# Editing an antibody against an HMA domain

Our starting design is an antibody Fv that sits across the helices and neighboring loops of an HMA domain-containing protein.

The target sequence: MYEFNIQNMTCGHCKGTVEKAIKAADPAAVATVDLASKSATVETTLDPAIIGKAIQDAGYPVSYTTR

The starting Fv: VH: QVQLVQSGAEVKKPGSSVKVSCKASGYTSTRAFIHWVRQAPGQGLEWIGWIYPLIDVEEYNEKFKGKATITADESTNTAYMELSSLRSEDTAVYYCARRPHYSPVQYWGQGTLVTVSS VL: DIQMTQSPSTLSASVGDRVTITCRSSQSLRVTEDTNLLEWYQQKPGKAPKLLIYKASNLQSGVPARFSGSGSGTEFTLTISSLQPDDFATYYCFQDYESPSTFGQGTKVEVK

Predicted structure:
């Protein structure tokens, strides 16, 4: 499980875009995206760098940590 | 300065379809959402959906799933909305709006009147 | 879906009046203590809507200072401190907190 810290995710349509980016990168991922903390908690078997790149490519600067 | 120009008014028969275009000119960013909003005569505003062309994702109001299809062509800076199986209740002015990635700046098209009559 | 209810539906006012329009959401629009995802729009006949206020209380660039927004959670207010002739229009609140995004039914401010 990884926690992603997502910059500039400040609106409902921004949250929706991040959710879709994560799902496109890993259809099997379980993600909880939170606008208040500007973060996503993602359960994935993929390298988290793949999820991070998908979020970055959607236009949202991102970093992550292992939980 | 960004301008959004929509295609002209359409008069359509029930059962047909229409495709409304929304072309951006001037300075534009690939990191913008294109929203579609409708307004039936004498009624309020209603959100249809958006497209985010940068990663080719879209979101629809459930009410319009199966009725509206939103697409975009980044090479021409044009978004489209197609309405299928037109009914008289689809008569409305349809607006597009460009909302930059995280800026409050917005640009709106002039509206396209679609009239559905027999 | 989040329902947005405005009051009043129609408001008769004179130039110089203080005008107050309220918007109630069926769910909280509050993201943080200082951030609520509510917008106010002005629309004149035959024209596209124009953004006035974003995040409940922030005045959009180019909008006159007589417009202000306040409120949090489920109750929000648009205030015009001294109504001008240009302000006779219909006003909508709008939420971008969750899909589907929704507008209030509108408040028509008309001359009296």
């Amino acid at each position: 499980m990884y926690e992603f810290n997502i910059q500039n995710m400040t609106c409902g349509h921004c949250k929706g875009t991040v959710e879709k980016a994560i799902k496109a990168a890993d259809p099997a991922a379980v993600a909880t995206v939170d606008l208040a903390s500007k973060s996503a908690t993602v359960e994935t078997t993929l390298d988290p760098a793949i999820i991070g790149k998908a979020i970055q490519d959607a236009g949202y600067p991102v970093s992550y940590t292992t939980r | 300065q960004v301008q959004l120009v929509q295609s002209g008014a359409e008069v359509k028969k029930p059962g047909s379809s229409v495709k409304v275009s929304c072309k951006a000119s001037g300075y534009t960013s690939t990191r913008a959402f294109i929203h579609w909003v409708r307004q039936a005569p004498g009624q309020g505003l209603e959100w249809i959906g958006w497209i985010y062309p940068l990663i080719d994702v879209e979101e629809y109001n459930e009410k319009f799933k199966g009725k509206a299809t939103i697409t975009a062509d980044e090479s021409t800076n044009t978004a489209y909305m197609e309405l299928s199986s037109l009914r008289s209740e689809d008569t409305a002015v349809y607006y597009c709006a460009r909302r930059p990635h995280y800026s409050p700046v917005q640009y709106w098209g002039q509206g396209t009147l679609v009239t559905v009559s027999s | 879906d989040i329902q947005m209810t405005q009051s009043p539906s129609t408001l008769s006012a004179s130039v110089g009046d203080r005008v107050t329009i309220t918007c109630r959401s069926s769910q909280s629009l509050r993201v943080t203590e200082d951030t609520n995802l509510l917008e106010w729009y002005q629309q004149k006949p035959g024209k596209a809507p124009k953004l006035l206020i974003y995040k409940a209380s922030n005045l959009q660039s180019g909008v006159p200072a007589r417009f202000s927004g306040s409120g949090s959670g489920t109750e929000f207010t648009l205030t015009i401190s001294s109504l001008q002739p240009d302000d006779f229009a219909t006003y909508y609140c709008f939420q971008d907190y969750e899909s589907p995004s929704t507008f209030g039914q509108g408040t028509k401010v008309e001359v009296k």

Numbering runs sequentially along each chain, not by an antibody scheme. Every structure and binding change here is computed, not measured.

Heavy-chain F33 and W50 and light-chain D96 gather around the target's H13. Heavy-chain CDR-H2 covers target T17, K20 and A58, with its E59 forming a salt bridge to K20. CDR-H3 reaches target N8, G59 and Y60, while light-chain CDR-L1 rests against target C11, L35 and A36. This design is our first running best.

## 1. Heavy-chain H101L

Introducing H101L is predicted to raise binding. The histidine hydrogen-bonds to the target's G59 backbone and packs against its Y60. Leucine lies against both, and neighboring heavy-chain Y102 takes up a bond to that backbone and a contact with Y60. A nonpolar side chain here seems to let the pair fit better. We carry H101L forward.

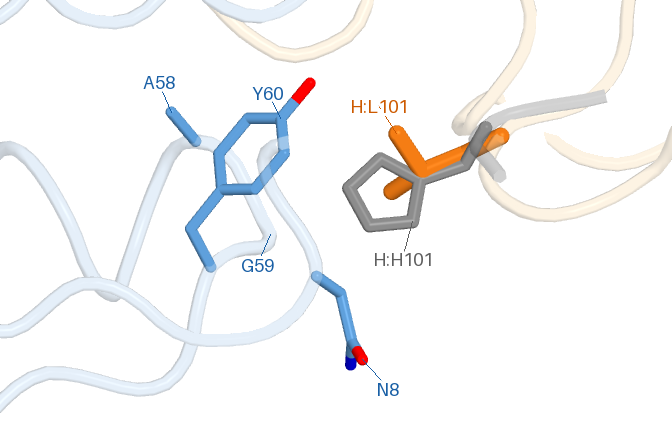
Heavy-chain H101L beside target G59 and Y60, with the old side chain gray, the new one orange and target residues blue. Here and below, any dashes link polar atoms that lie close in one sampled model; the text counts only contacts that most of the models share.

## 2. Heavy-chain L54N

The L54N variant shows essentially unchanged predicted binding. Leucine rests on target A58, whereas polar asparagine finds no lasting partner. Heavy-chain R31 now meets target G59, which may compensate. We keep leucine.

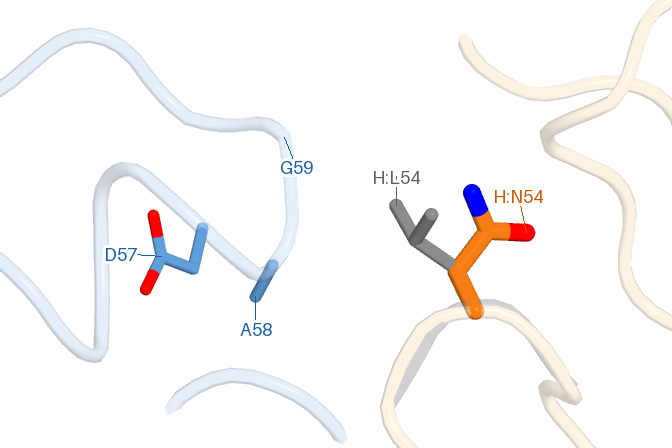
Heavy-chain L54N near target D57, A58 and G59.

## 3. Light-chain Y97I

The computed outcome for Y97I, compared with the running best, is a wash. Tyrosine only grazes target G12, and isoleucine only grazes G12 and L35, so the position looks peripheral. Light-chain D96 loses its hydrogen bond to the target's H13 backbone at no evident cost. Tyrosine stays.

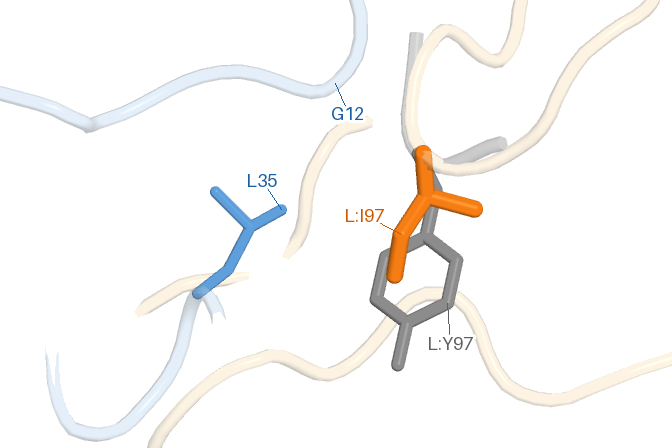
Light-chain Y97I near target G12 and L35.

## 4. Heavy-chain L101V

Introducing L101V is predicted to lower binding sharply. Valine keeps target Y60 but misses G59, and heavy-chain Y102 comes away from Y60. Being nonpolar is apparently not enough: valine, shorter and branched nearer the backbone, probably lacks leucine's reach.

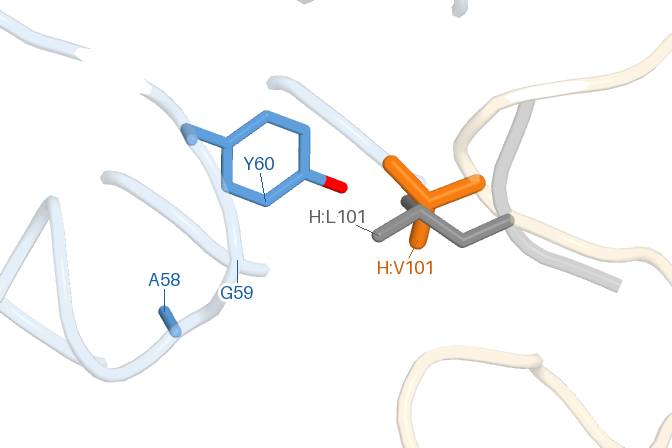
Heavy-chain L101V beside target G59 and Y60.

## 5. Heavy-chain I55K

The I55K variant shows far poorer modelled binding. Isoleucine sits against the small, nonpolar target A58. With lysine, the complex cannot be placed reliably, so we have no new contacts to read. A long, charged side chain may suit this spot badly, but that is conjecture.

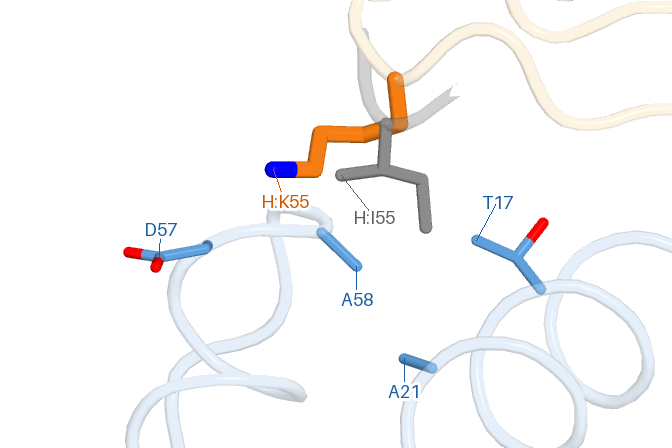
Heavy-chain I55K near target T17, A21, D57 and A58.

## 6. Heavy-chain W50N

For W50N, the predicted outcome is a wash. Tryptophan spans target H13, G16 and K20; asparagine instead hydrogen-bonds to H13. Heavy-chain H35 and W47 close in on H13, and F33 trades target T17 for C14. Meanwhile, heavy-chain E59 stops packing on target K20, and L101 leaves target G59. Gains and losses appear to cancel, and we keep tryptophan.

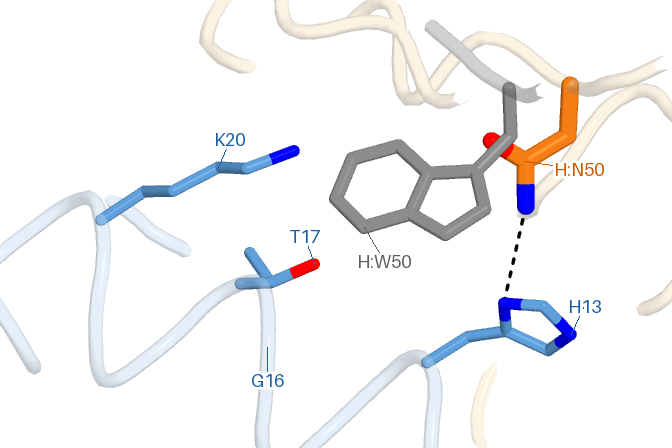
Heavy-chain W50N beside target H13, G16 and K20.

## 7. Light-chain V31I

Introducing V31I is expected to leave binding intact. Valine touches target L35 and A36, and isoleucine only L35. Either branched, nonpolar side chain seems adequate against the target's leucine, so the running best stands.

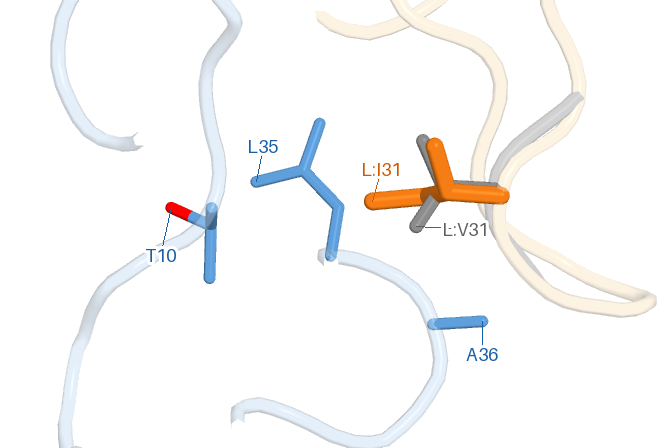
Light-chain V31I beside target L35 and A36.

## 8. Heavy-chain V57P

The V57P variant shows much poorer predicted binding. Proline lies against target K20 just as valine does. The losses come elsewhere: heavy-chain Y102 leaves target Y60, and light-chain D96 loses its bond to the target's H13 backbone. Proline's rigid ring may reshape CDR-H2 and shift how the whole Fv sits.

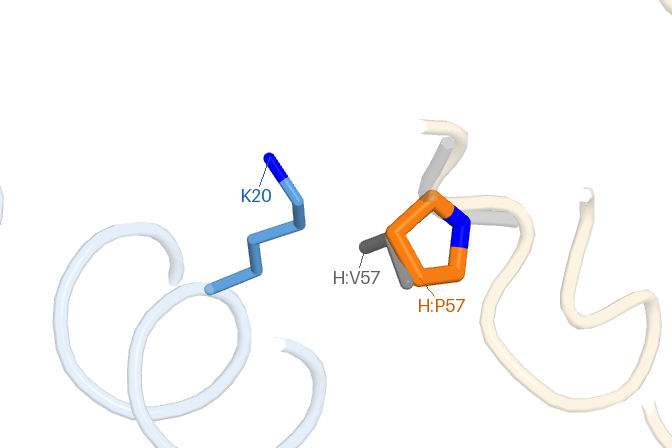
Heavy-chain V57P beside target K20.

## 9. Heavy-chain L101P

The computed outcome for L101P is a large loss. Like valine, proline holds on to target Y60 and gives up G59. Short reach is again a plausible cause, perhaps compounded by a stiffer CDR-H3 backbone.

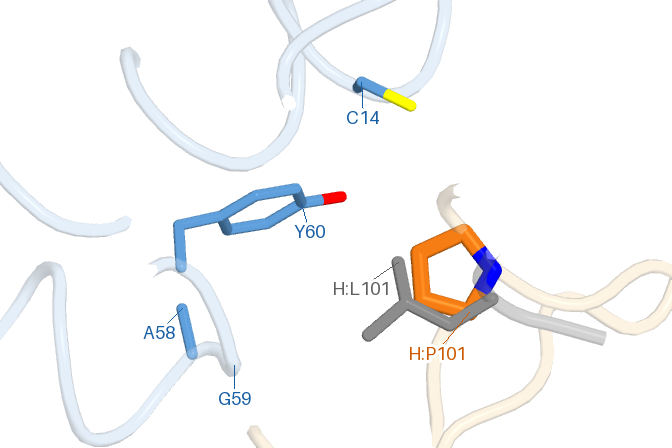
Heavy-chain L101P beside target G59 and Y60.

## 10. Heavy-chain F33Y

Introducing F33Y is predicted to raise binding. The ring still packs against target H13 and T17, and the added hydroxyl hydrogen-bonds to target T17 and Y60. The likely benefit is that polar partners are engaged without sacrificing any packing. F33Y joins H101L in the running best.

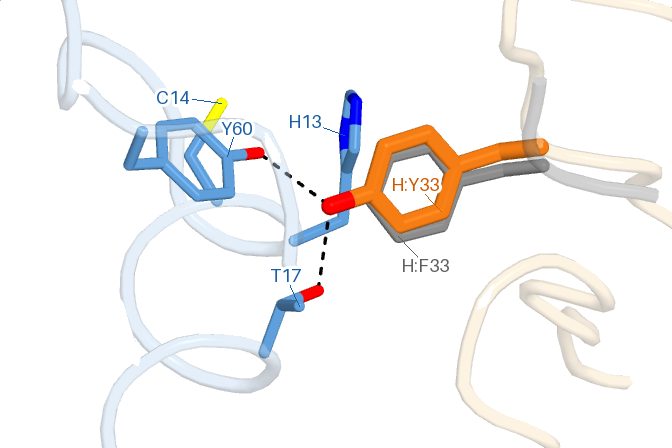
Heavy-chain F33Y among target H13, T17 and Y60.

## 11. Heavy-chain L101H

The L101H variant, which restores the original residue, shows poorer predicted binding. Histidine regains its bond to the target's G59 backbone and still touches Y60, but heavy-chain Y102 loses its hold on both. This mirrors our first candidate and suggests that the two neighbors compete for the same site.

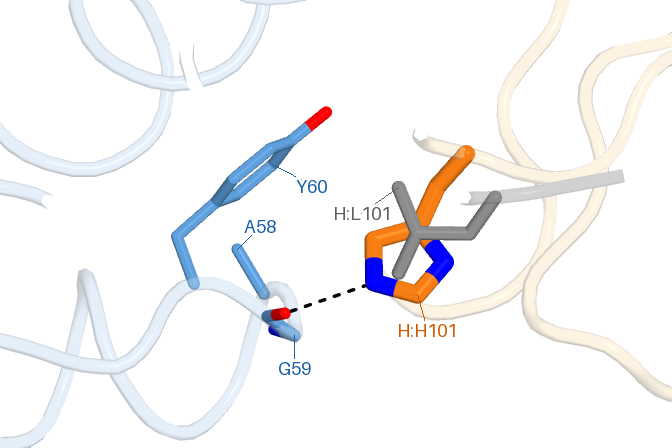
Heavy-chain L101H beside target G59 and Y60.

## 12. Light-chain D96G

For D96G, the modelled outcome is a large loss. Aspartate packs against target H13 and hydrogen-bonds to both its side chain and its backbone. Glycine keeps only the backbone-to-backbone bond with target G12. A carboxylate is well suited to accepting hydrogen bonds near the start of a helix, and losing that grip probably explains the drop.

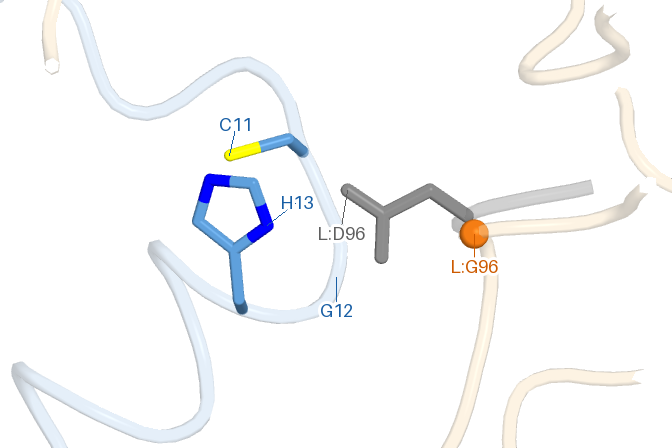
Light-chain D96G beside target G12 and H13.

## 13. Heavy-chain V57P

Introducing V57P, now alongside F33Y, is again predicted to lower binding sharply. The contact with target K20 survives, and heavy-chain Y102 again leaves target Y60. Light-chain D96 keeps its bonds this time, so their disruption is unlikely to be the common cause. A distorted loop remains plausible.

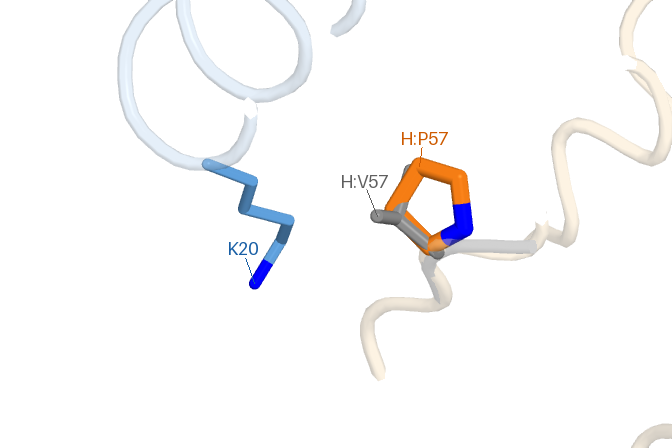
Heavy-chain V57P next to target K20.

## 14. Heavy-chain V105I

The V105I variant shows better predicted binding. Neither side chain makes lasting contact with the target. Yet heavy-chain R99 now packs against target H13, and heavy-chain Y102 gains a hydrogen bond to target N8. We can infer an indirect effect, with the larger side chain perhaps bracing CDR-H3. We carry V105I forward too.

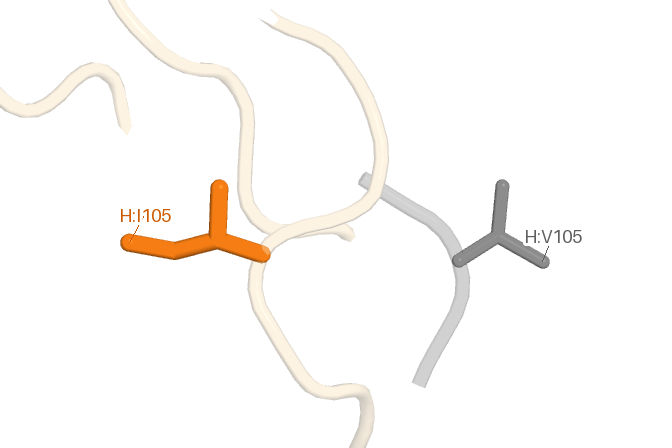
Heavy-chain V105I, with the old binder laid onto the new pose and no target residue close enough to draw.

## 15. Heavy-chain L101F

The computed outcome for L101F, against the running best, is a loss. Phenylalanine reaches target G59 and Y60 as leucine does, but heavy-chain L54 comes off target A58. That contact was dispensable earlier, so the contacts do not fully explain the result. The flat, bulky ring may simply fit less well.

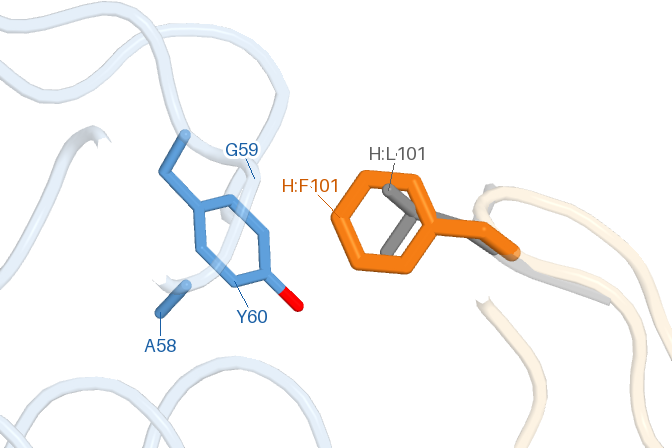
Heavy-chain L101F beside target A58, G59 and Y60.

## 16. Heavy-chain Y102F

Introducing Y102F is expected to leave binding intact. The hydrogen bonds to target N8 and the G59 backbone disappear, while the ring stays against N8 and Y60. Packing therefore seems to matter more than those bonds, which cautions us against crediting them for earlier gains. We keep tyrosine.

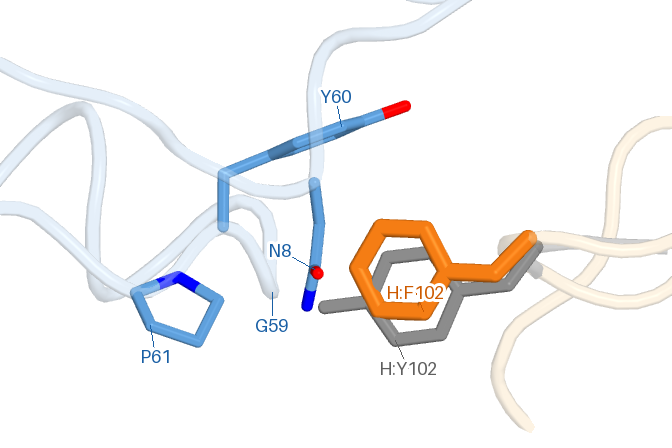
Heavy-chain Y102F among target N8, G59 and Y60.

## 17. Heavy-chain Y102P

The Y102P variant shows far poorer predicted binding. Proline touches only target N8, losing Y60 and the hydrogen bonds, and heavy-chain L101 slips off target G59. Light-chain V31 and T32 settle against target A36 without making up the difference. Since phenylalanine is tolerated, the missing ring or an altered backbone is the likely cause.

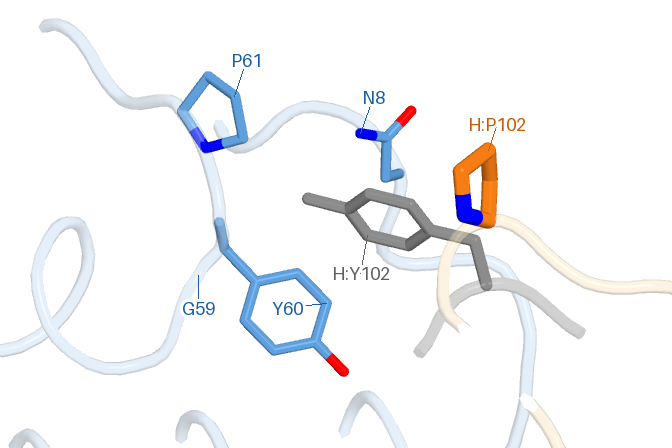
Heavy-chain Y102P near target N8, G59 and Y60.

## 18. Light-chain T32D

For T32D, the predicted outcome is a wash. Threonine merely brushes target A36, while aspartate forms a salt bridge with target K38. At the edge of an interface, water competes for both charges, which may be why the pairing adds little. Threonine stays.

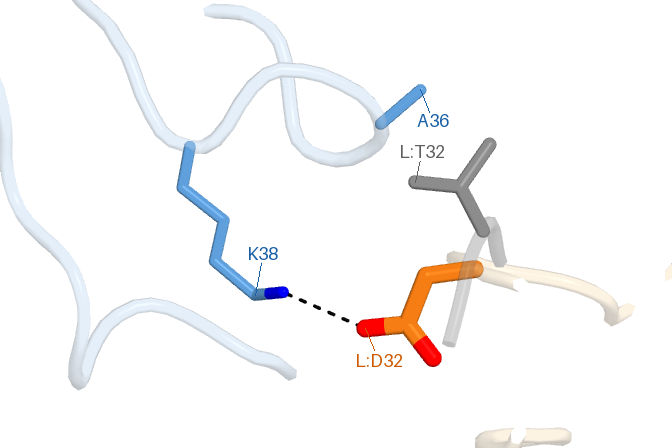
Light-chain T32D near target A36 and K38.

## What the predictions favor

The best design overall is heavy-chain F33Y/H101L/V105I, with the light chain unchanged. Its interface is modelled with confidence, and its predicted binding is far better than the starting design's.

The final Fv: VH: QVQLVQSGAEVKKPGSSVKVSCKASGYTSTRAYIHWVRQAPGQGLEWIGWIYPLIDVEEYNEKFKGKATITADESTNTAYMELSSLRSEDTAVYYCARRPLYSPIQYWGQGTLVTVSS VL: DIQMTQSPSTLSASVGDRVTITCRSSQSLRVTEDTNLLEWYQQKPGKAPKLLIYKASNLQSGVPARFSGSGSGTEFTLTISSLQPDDFATYYCFQDYESPSTFGQGTKVEVK

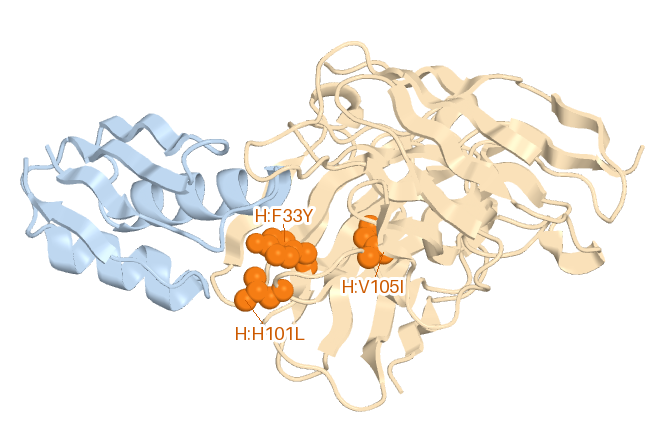
The whole final complex, with the target pale blue, the binder pale orange and the side chains that differ from the start as orange spheres.

Two patches appear to carry this interface. Around target H13 and T17, the predictions favor aspartate at light-chain 96 to grip the histidine, and tyrosine at heavy-chain 33 to pack there while bonding to target T17 and Y60. At target G59 and Y60, they favor leucine at heavy-chain 101 over shorter, polar or aromatic alternatives, with an aromatic ring at 102, hydroxyl optional. Isoleucine at heavy-chain 105 seems to help from behind.

In CDR-H2, they favor keeping nonpolar I55 against target A58 and V57 against target K20. Heavy-chain 50 and 54 and light-chain 31, 32 and 97 tolerate the edits tried, with no predicted gain. The things to avoid are proline at heavy-chain 57, 101 or 102, removing the side chain at light-chain 96 and, with less structural certainty, lysine at heavy-chain 55.